# Nanobody design against HPr from Anaerolineae

This site on the phosphocarrier protein HPr mixes two kinds of chemistry: leucine, methionine and phenylalanine lie among glutamates and glutamines on a largely helical surface. A nanobody has to cover the nonpolar groups without leaving their polar neighbours cut off from water and unpaired.

Target: MSEINVIIKHPEGLHARPAALLARMAQQFQSDIKVILGRWSADAKSILEILTLGADQGAEVCVSADGEDADQAVEAIREFVEANFGEEIIERDETGEPQELDKPDEPDHTQDQTPS

Starting nanobody: QVQLQESGGGLVQAGGSLRLSCAASGHTSMLYIMGWFRQAPGKEREFVGAINGYDGSTSYADSVKDRFTISRDNAKNTVYLEMNNLKPEDTAVYYCAASFFNLDDPDLPEEYDYWGQGTQVTVSS

Predicted starting complex, target first:
Amino acid sequence: MSEINVIIKHPEGLHARPAALLARMAQQFQSDIKVILGRWSADAKSILEILTLGADQGAEVCVSADGEDADQAVEAIREFVEANFGEEIIERDETGEPQELDKPDEPDHTQDQTPS
Amino acid sequence: QVQLQESGGGLVQAGGSLRLSCAASGHTSMLYIMGWFRQAPGKEREFVGAINGYDGSTSYADSVKDRFTISRDNAKNTVYLEMNNLKPEDTAVYYCAASFFNLDDPDLPEEYDYWGQGTQVTVSS
Repeated sequence: MSEINVIIKHPEGLHARPAALLARMAQQFQSDIKVILGRWSADAKSILEILTLGADQGAEVCVSADGEDADQAVEAIREFVEANFGEEIIERDETGEPQELDKPDEPDHTQDQTPS
Repeated sequence: QVQLQESGGGLVQAGGSLRLSCAASGHTSMLYIMGWFRQAPGKEREFVGAINGYDGSTSYADSVKDRFTISRDNAKNTVYLEMNNLKPEDTAVYYCAASFFNLDDPDLPEEYDYWGQGTQVTVSS
């Protein structure tokens, strides 16, 4: 059994896409996993329950896991949330854009990240 | 954020062996599967193999499955590609890739979320 607290930094909070990504991540683990916001709790493997929490940007949620892989599950989910669900966290003053590519989809002729 | 860095490439004679490394840094606990791809000059990028980061299960392209082995050292966040009985047709830039999710079809490059810079492997005849 493991618990962690994370802050939802995604501009849209735990809405359609972040909720779907979180549920997919949680479904990879055997443990029972809950996302808790105040008095409310959602099965982290259920997109519908996550959406119902109403966690907006800036919300602090508790992720609680119970099972054989509970420690691994909370650690993976914490990092996934901190990595903005696989989308790069772009602060406006660093890049000047509020939205960033998740990753480059360039053709891989030499390497997609290039040497420079 | 995850960064992947390949190393261990170089020149080797046919029949020889080489071990590539892919070191992952950043949010590595969220990575579920890691894969190796390669691209020869003038050819399409092709799947080499993949490893599940949780249970260690592996899959390989048919062209390499008897000669290449993928392993992972979780303590070092590093995945290895051991290449044996190398052939000139193995000459390519080798890329490490990673995904947050388990993949039904790990040979599709578009399914991978992070990529390394690549390391050159050249097999002389």

All structures and outcomes here are predictions, with no measured affinities behind them. Numbering is sequential along each chain and follows no antibody scheme. Replacements are always in the binder, and each variant is built on and compared with the template, the best design so far.

At the start, binder CDR1 lies along the target helix bearing E75, E79 and A83, CDR2 meets target F29 and Q72, and CDR3 reaches target M25, Q28 and F80.

## CDR3 and the periphery

Y114F seems to diminish predicted affinity. Binder Y114 only grazes target G86, yet without its hydroxyl the binder has no reliable placement. So light a contact does not explain the loss.

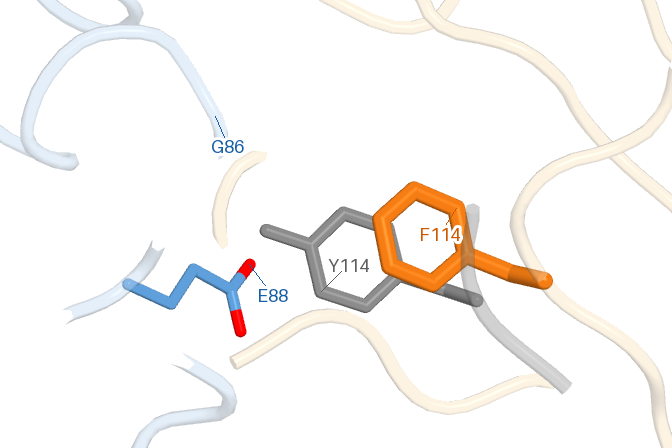
Y114F near target G86 and E88, with the old side chain gray, the new one orange and target residues blue. The close-ups each come from a single predicted structure, whose polar contacts are dashed; the description keeps to bonds found in a majority of the models.

G26F with E110Q compares very poorly with the template in predicted binding. Neither original residue, in CDR1 or CDR3, holds a steady target contact, and the variant's pose is uncertain. Altered loop shape is a possible cause.

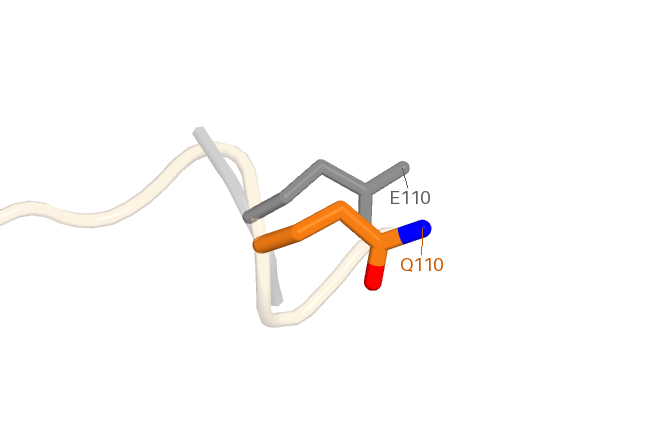
E110Q laid onto the template's pose, with no target residue close enough to draw.

F101Y with Y112V likely makes a far poorer binder. Binder F101 nestles against target L21, R24, M25, Q28 and F80, while Y112 has no lasting contact. No dependable pose emerges. A hydroxyl may be costly in that largely nonpolar patch, though Y112V could also be responsible.

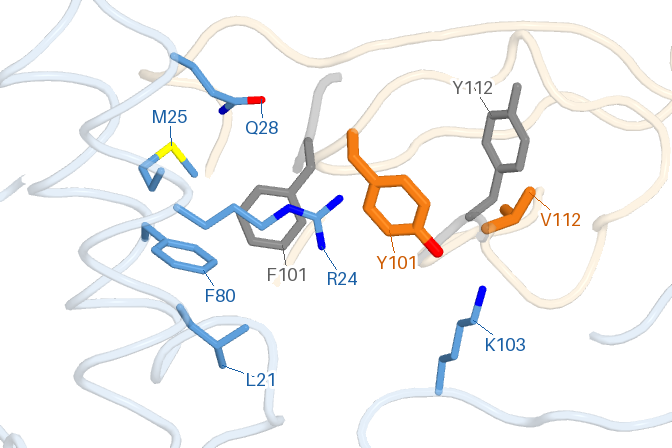
F101Y and Y112V laid onto the template's pose, with target L21, R24, M25, Q28 and F80.

F100P is predicted to enhance affinity and becomes the template. In a shifted pose, proline keeps the backbone hydrogen bond to target Q28 and the packing on F80, giving up contact with G86. Its ring restricts the backbone, which may help hold CDR3 in a shape suited to the site.

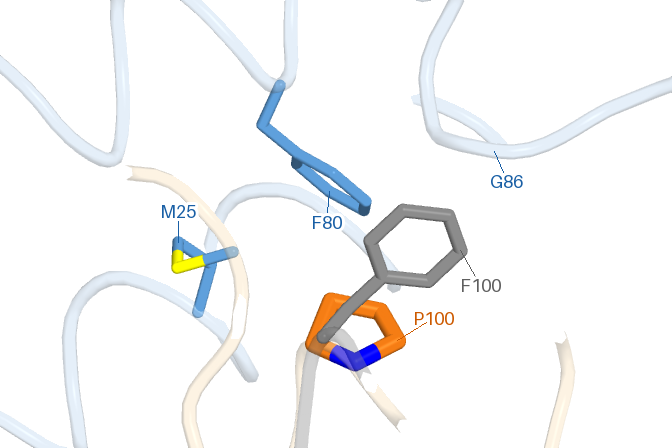
F100P beside target M25, F80 and G86.

## CDR1 and the neighbouring loops

S29T with Y114I leaves the template far ahead in predicted binding. Threonine retains serine's bonds to target E79 and adds packing on A76, while isoleucine trades a glancing touch on target G86 for packing on I89. The pose moves, and these added contacts do not account for the decline.

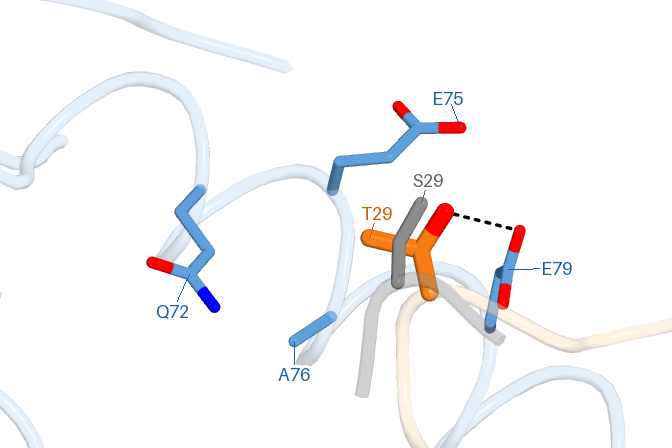
S29T beside target Q72, E75, A76 and E79.

H27N, M30V, E110N and D113N together likely give a much poorer binder. Binder H27 rests on target E79, E82 and A83, and M30 on E79, F80 and A83; the two acidic residues scarcely engage the target. The variant cannot be placed with confidence. Shorter CDR1 side chains may cover the helix less well, but no replacement is isolated.

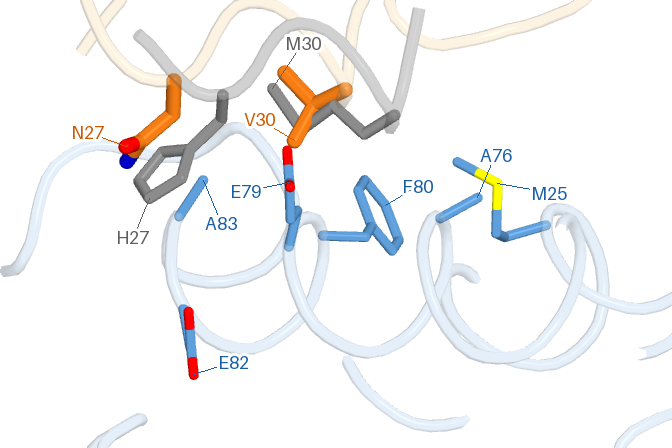
M30V and H27N near target E79, F80, E82 and A83.

S29A with Y32F seems to enhance modelled affinity, and both carry forward. Alanine loses the side-chain hydrogen bond to target E79 but keeps the backbone bond and the packing on E75 and E79. As the pose shifts, phenylalanine meets target F29 as well as Q28. Each replacement removes a hydroxyl, which may make burial easier.

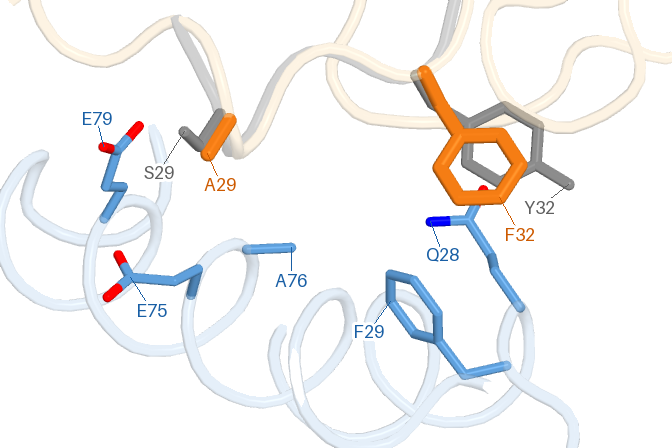
S29A and Y32F with target Q28, F29, E75 and E79.

I33T with G53I has the advantage over the template in predicted binding, and both are kept. Neither position, in CDR1 or CDR2, contacts the target steadily before or after. The pose changes, so an indirect effect on the loops is plausible.

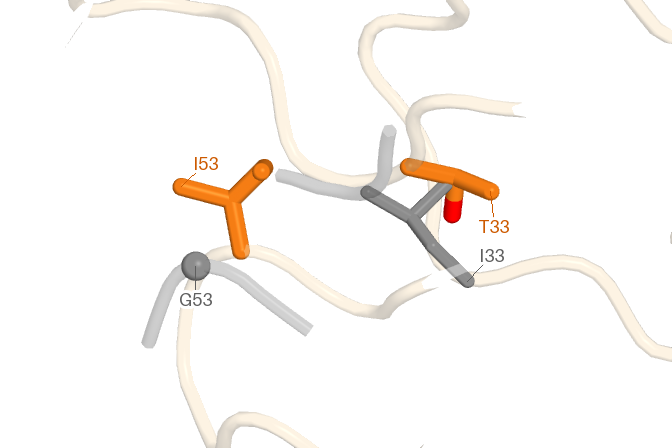
I33T and G53I, with no target residue close enough to draw.

## Contacts around target Q28 and F29

Y54L with F101T likely yields a far poorer binder. In the template, binder Y54 lies against target F29 and Q72 and hydrogen-bonds to D69, while F101 covers target L21, R24, M25 and F80. The variant has no trustworthy pose. Threonine is probably too small and polar to stand in for the ring, although leucine also forfeits the bond to D69.

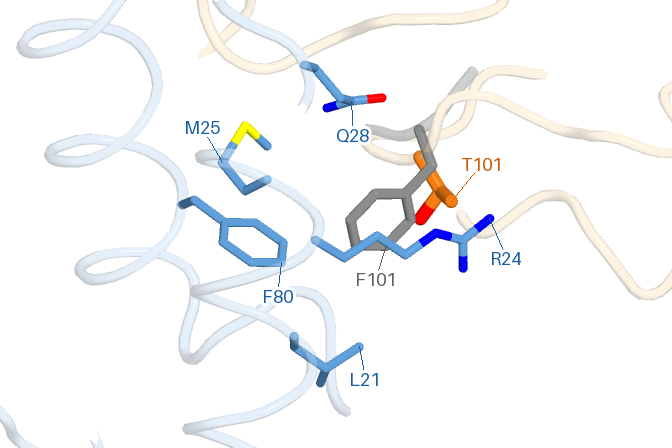
F101T laid onto the template's pose, with target L21, R24, M25, Q28 and F80.

T28I with N102G seems to leave predicted affinity intact, and the template stays. Binder position 28 still bonds to target E79, and position 102 to target Q28. Both bonds use the binder's backbone, which probably explains the tolerance for such different side chains.

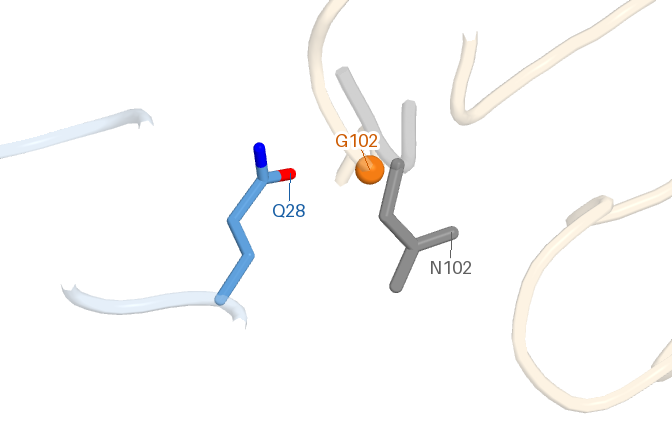
N102G beside target Q28.

T28R with Y54L falls far behind the template in predicted binding. Arginine might seem a natural partner for target E79 and E82, but no convincing pose supports such a pairing. Y54L is common to both recent steep losses, making it a suspect without isolating it.

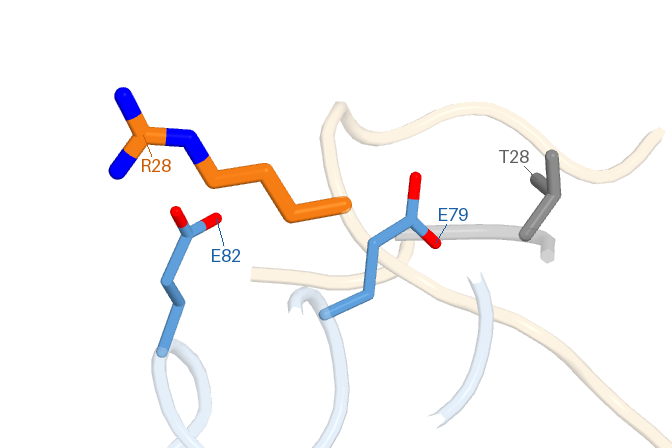
T28R laid onto the template's pose, near target E79 and E82.

T28Y with F32Y likely makes a poorer binder. Binder Y28 keeps the backbone bond to target E79. Y32 gains a hydrogen bond to the backbone of target Q28 but loses F29, and the shifted pose brings binder Y54 against target D69. The new bond may be a poor exchange for ring-to-ring packing.

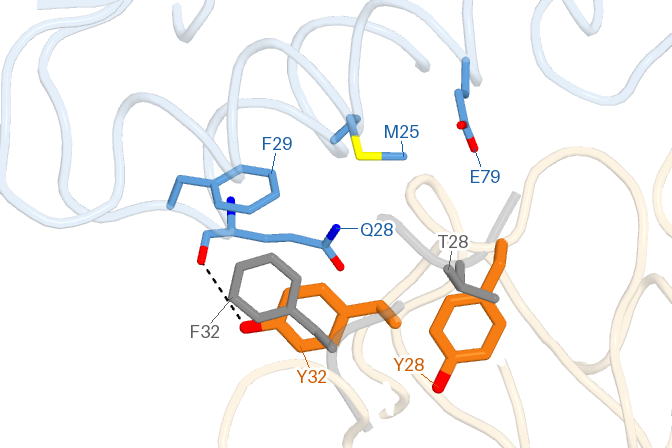
F32Y and T28Y with target M25, Q28, F29 and E79.

G26D with F32D seems to diminish modelled affinity sharply, leaving the pose unresolved. Binder G26 skims target E79, where aspartate could meet repulsion. At binder position 32, a short charged group replaces the ring lying on target Q28 and F29. Either could contribute.

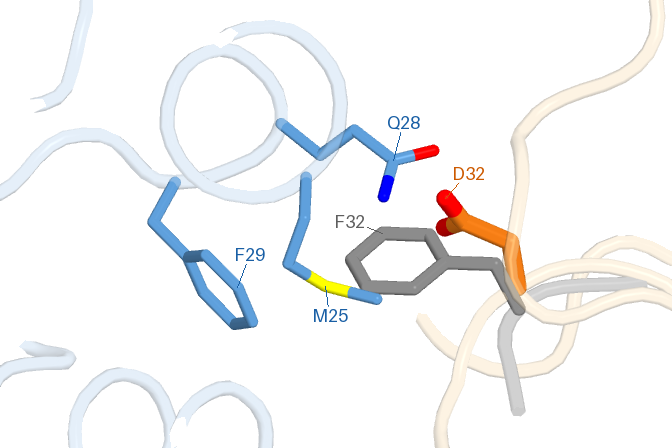
F32D laid onto the template's pose, with target M25, Q28 and F29.

## The rim of the interface

I53L, Y54R, E110T and D113N together beat the template in predicted binding, and all carry forward. Binder positions 53 and 110 remain out of steady contact. R54 only brushes target F29, Q72 and A76 and loses the bond to D69, while N113 gains a hydrogen bond to the backbone of target G86 in the shifted pose. Removing two acids and adding an arginine may suit this glutamate-rich surface, but the credit cannot be divided.

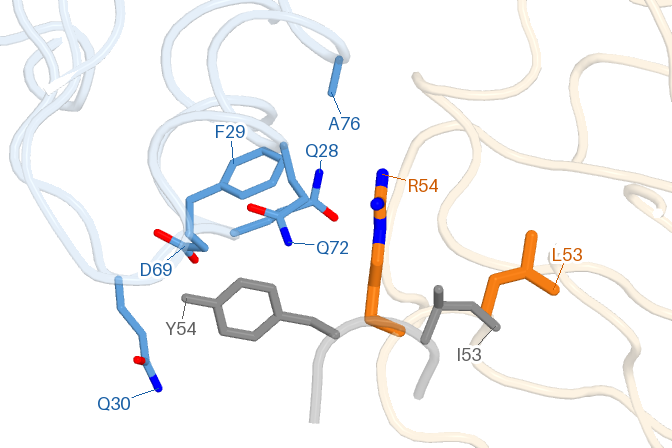
Y54R and I53L with target F29, D69, Q72 and A76.

L103W with Y114S likely gives a poorer binder. The pose shifts, and tryptophan packs against target R24, which leucine hardly reaches. Serine loses tyrosine's faint contacts with target A83 and G86. Given the other results at position 114, losing tyrosine may outweigh the added packing.

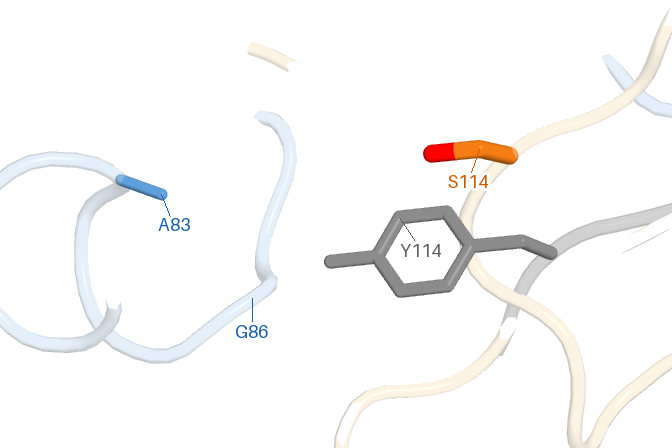
Y114S near target A83 and G86.

Y114G seems to diminish predicted affinity. Glycine only skims target I89 and I90. In the altered pose, binder V2 and M30 pack on target I89, V2 also forms a backbone bond with it, and binder H27 loses target A83. Tyrosine may help organize this edge despite its light contacts.

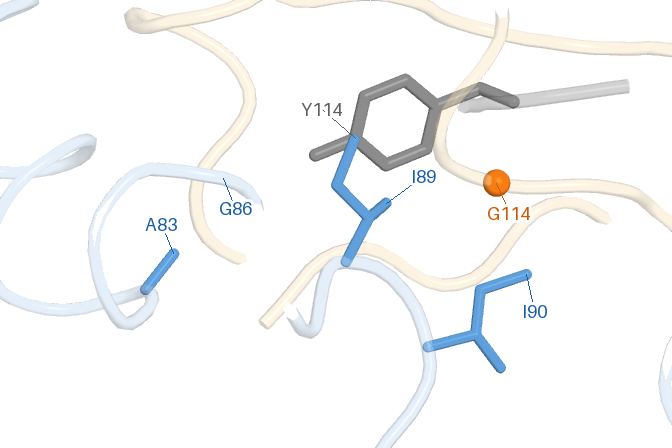
Y114G with target A83, G86, I89 and I90.

## CDR1 and CDR3 together

A29S, F32Y, P100F and T110E, which restore starting residues, give the template a large advantage in predicted binding. Serine and tyrosine form hydrogen bonds to target E79 and Q28, and F100 regains target G86; E110 makes no steady contact. However, the pose shifts, and binder Y32 loses target F29, F101 loses target F80, and N113 loses its bond to target G86. The polar gains apparently do not compensate.

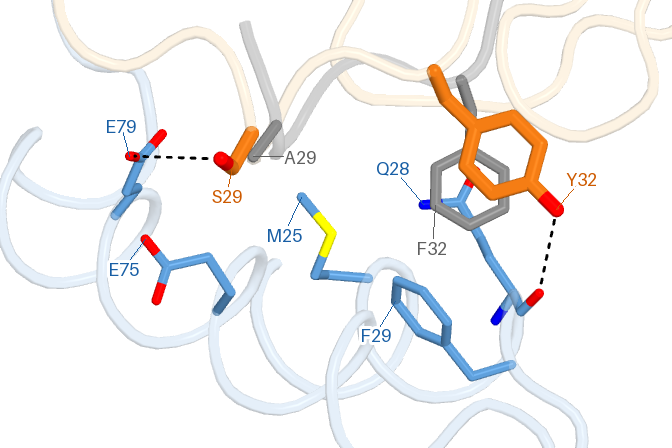
A29S and F32Y with target Q28, F29, E75 and E79.

A29L with P109K is likely on par with the template as a binder and is not adopted. Leucine keeps alanine's contacts with target E75 and E79. In a shifted pose, lysine forms a salt bridge to target D105 where proline has no steady contact. Such a peripheral pair may gain little in competition with water.

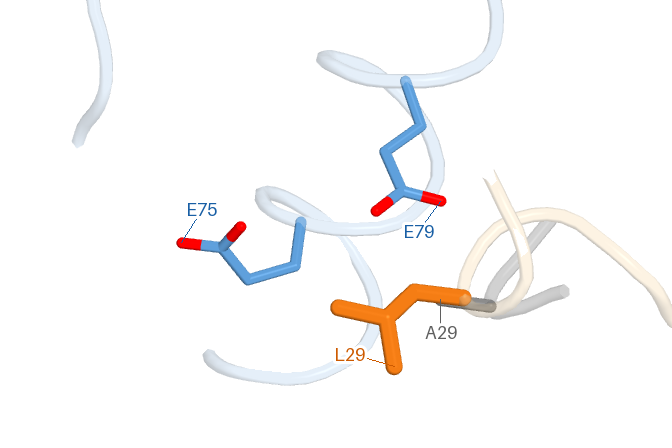
A29L beside target E75 and E79.

## The resulting design

The best design carries S29A, Y32F, I33T, G53L, Y54R, F100P, E110T and D113N. It is predicted to bind far better than the start, with a confidently modelled interface.

Final nanobody: QVQLQESGGGLVQAGGSLRLSCAASGHTAMLFTMGWFRQAPGKEREFVGAINLRDGSTSYADSVKDRFTISRDNAKNTVYLEMNNLKPEDTAVYYCAASPFNLDDPDLPTEYNYWGQGTQVTVSS

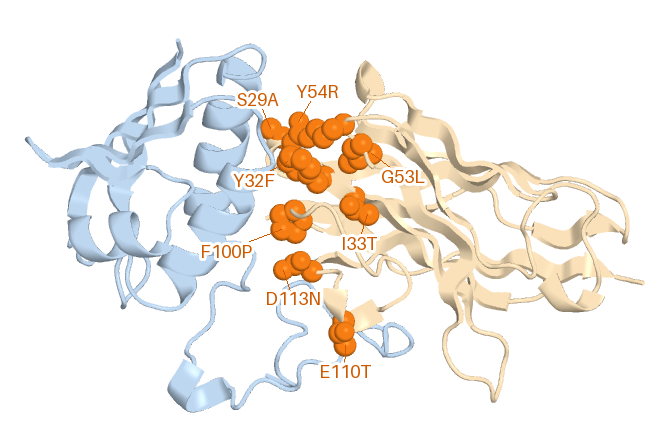
The final complex, with the target pale blue, the binder pale orange and side chains that differ from the start as orange spheres.

## What the target wants

The predictions favor nonpolar packing framed by backbone hydrogen bonds. Binder F101 covers target L21, R24, M25 and F80, and F32 meets target Q28 and F29, so phenylalanine appears to suit both. Proline at binder position 100 is the only gain isolated by a single replacement. Binder H27 and M30 cover the helix around target E79 and A83, where their reach seems worth keeping.

The backbones of binder residues 28 to 30 bond to target E79, and those of 100 and 102 to target Q28. Side chains have some latitude here: isoleucine at 28 and glycine at 102 are tolerated together, and position 29 accommodates alanine or leucine. At the rim, the predictions favor retaining Y114 and the less acidic combination that includes N113.

They argue against polar substitutes at binder positions 32 and 101, leucine at 54 and added acids in CDR1, although all of these are tested only alongside other replacements. An extra hydrogen bond or salt bridge is not in itself a sign of better predicted binding.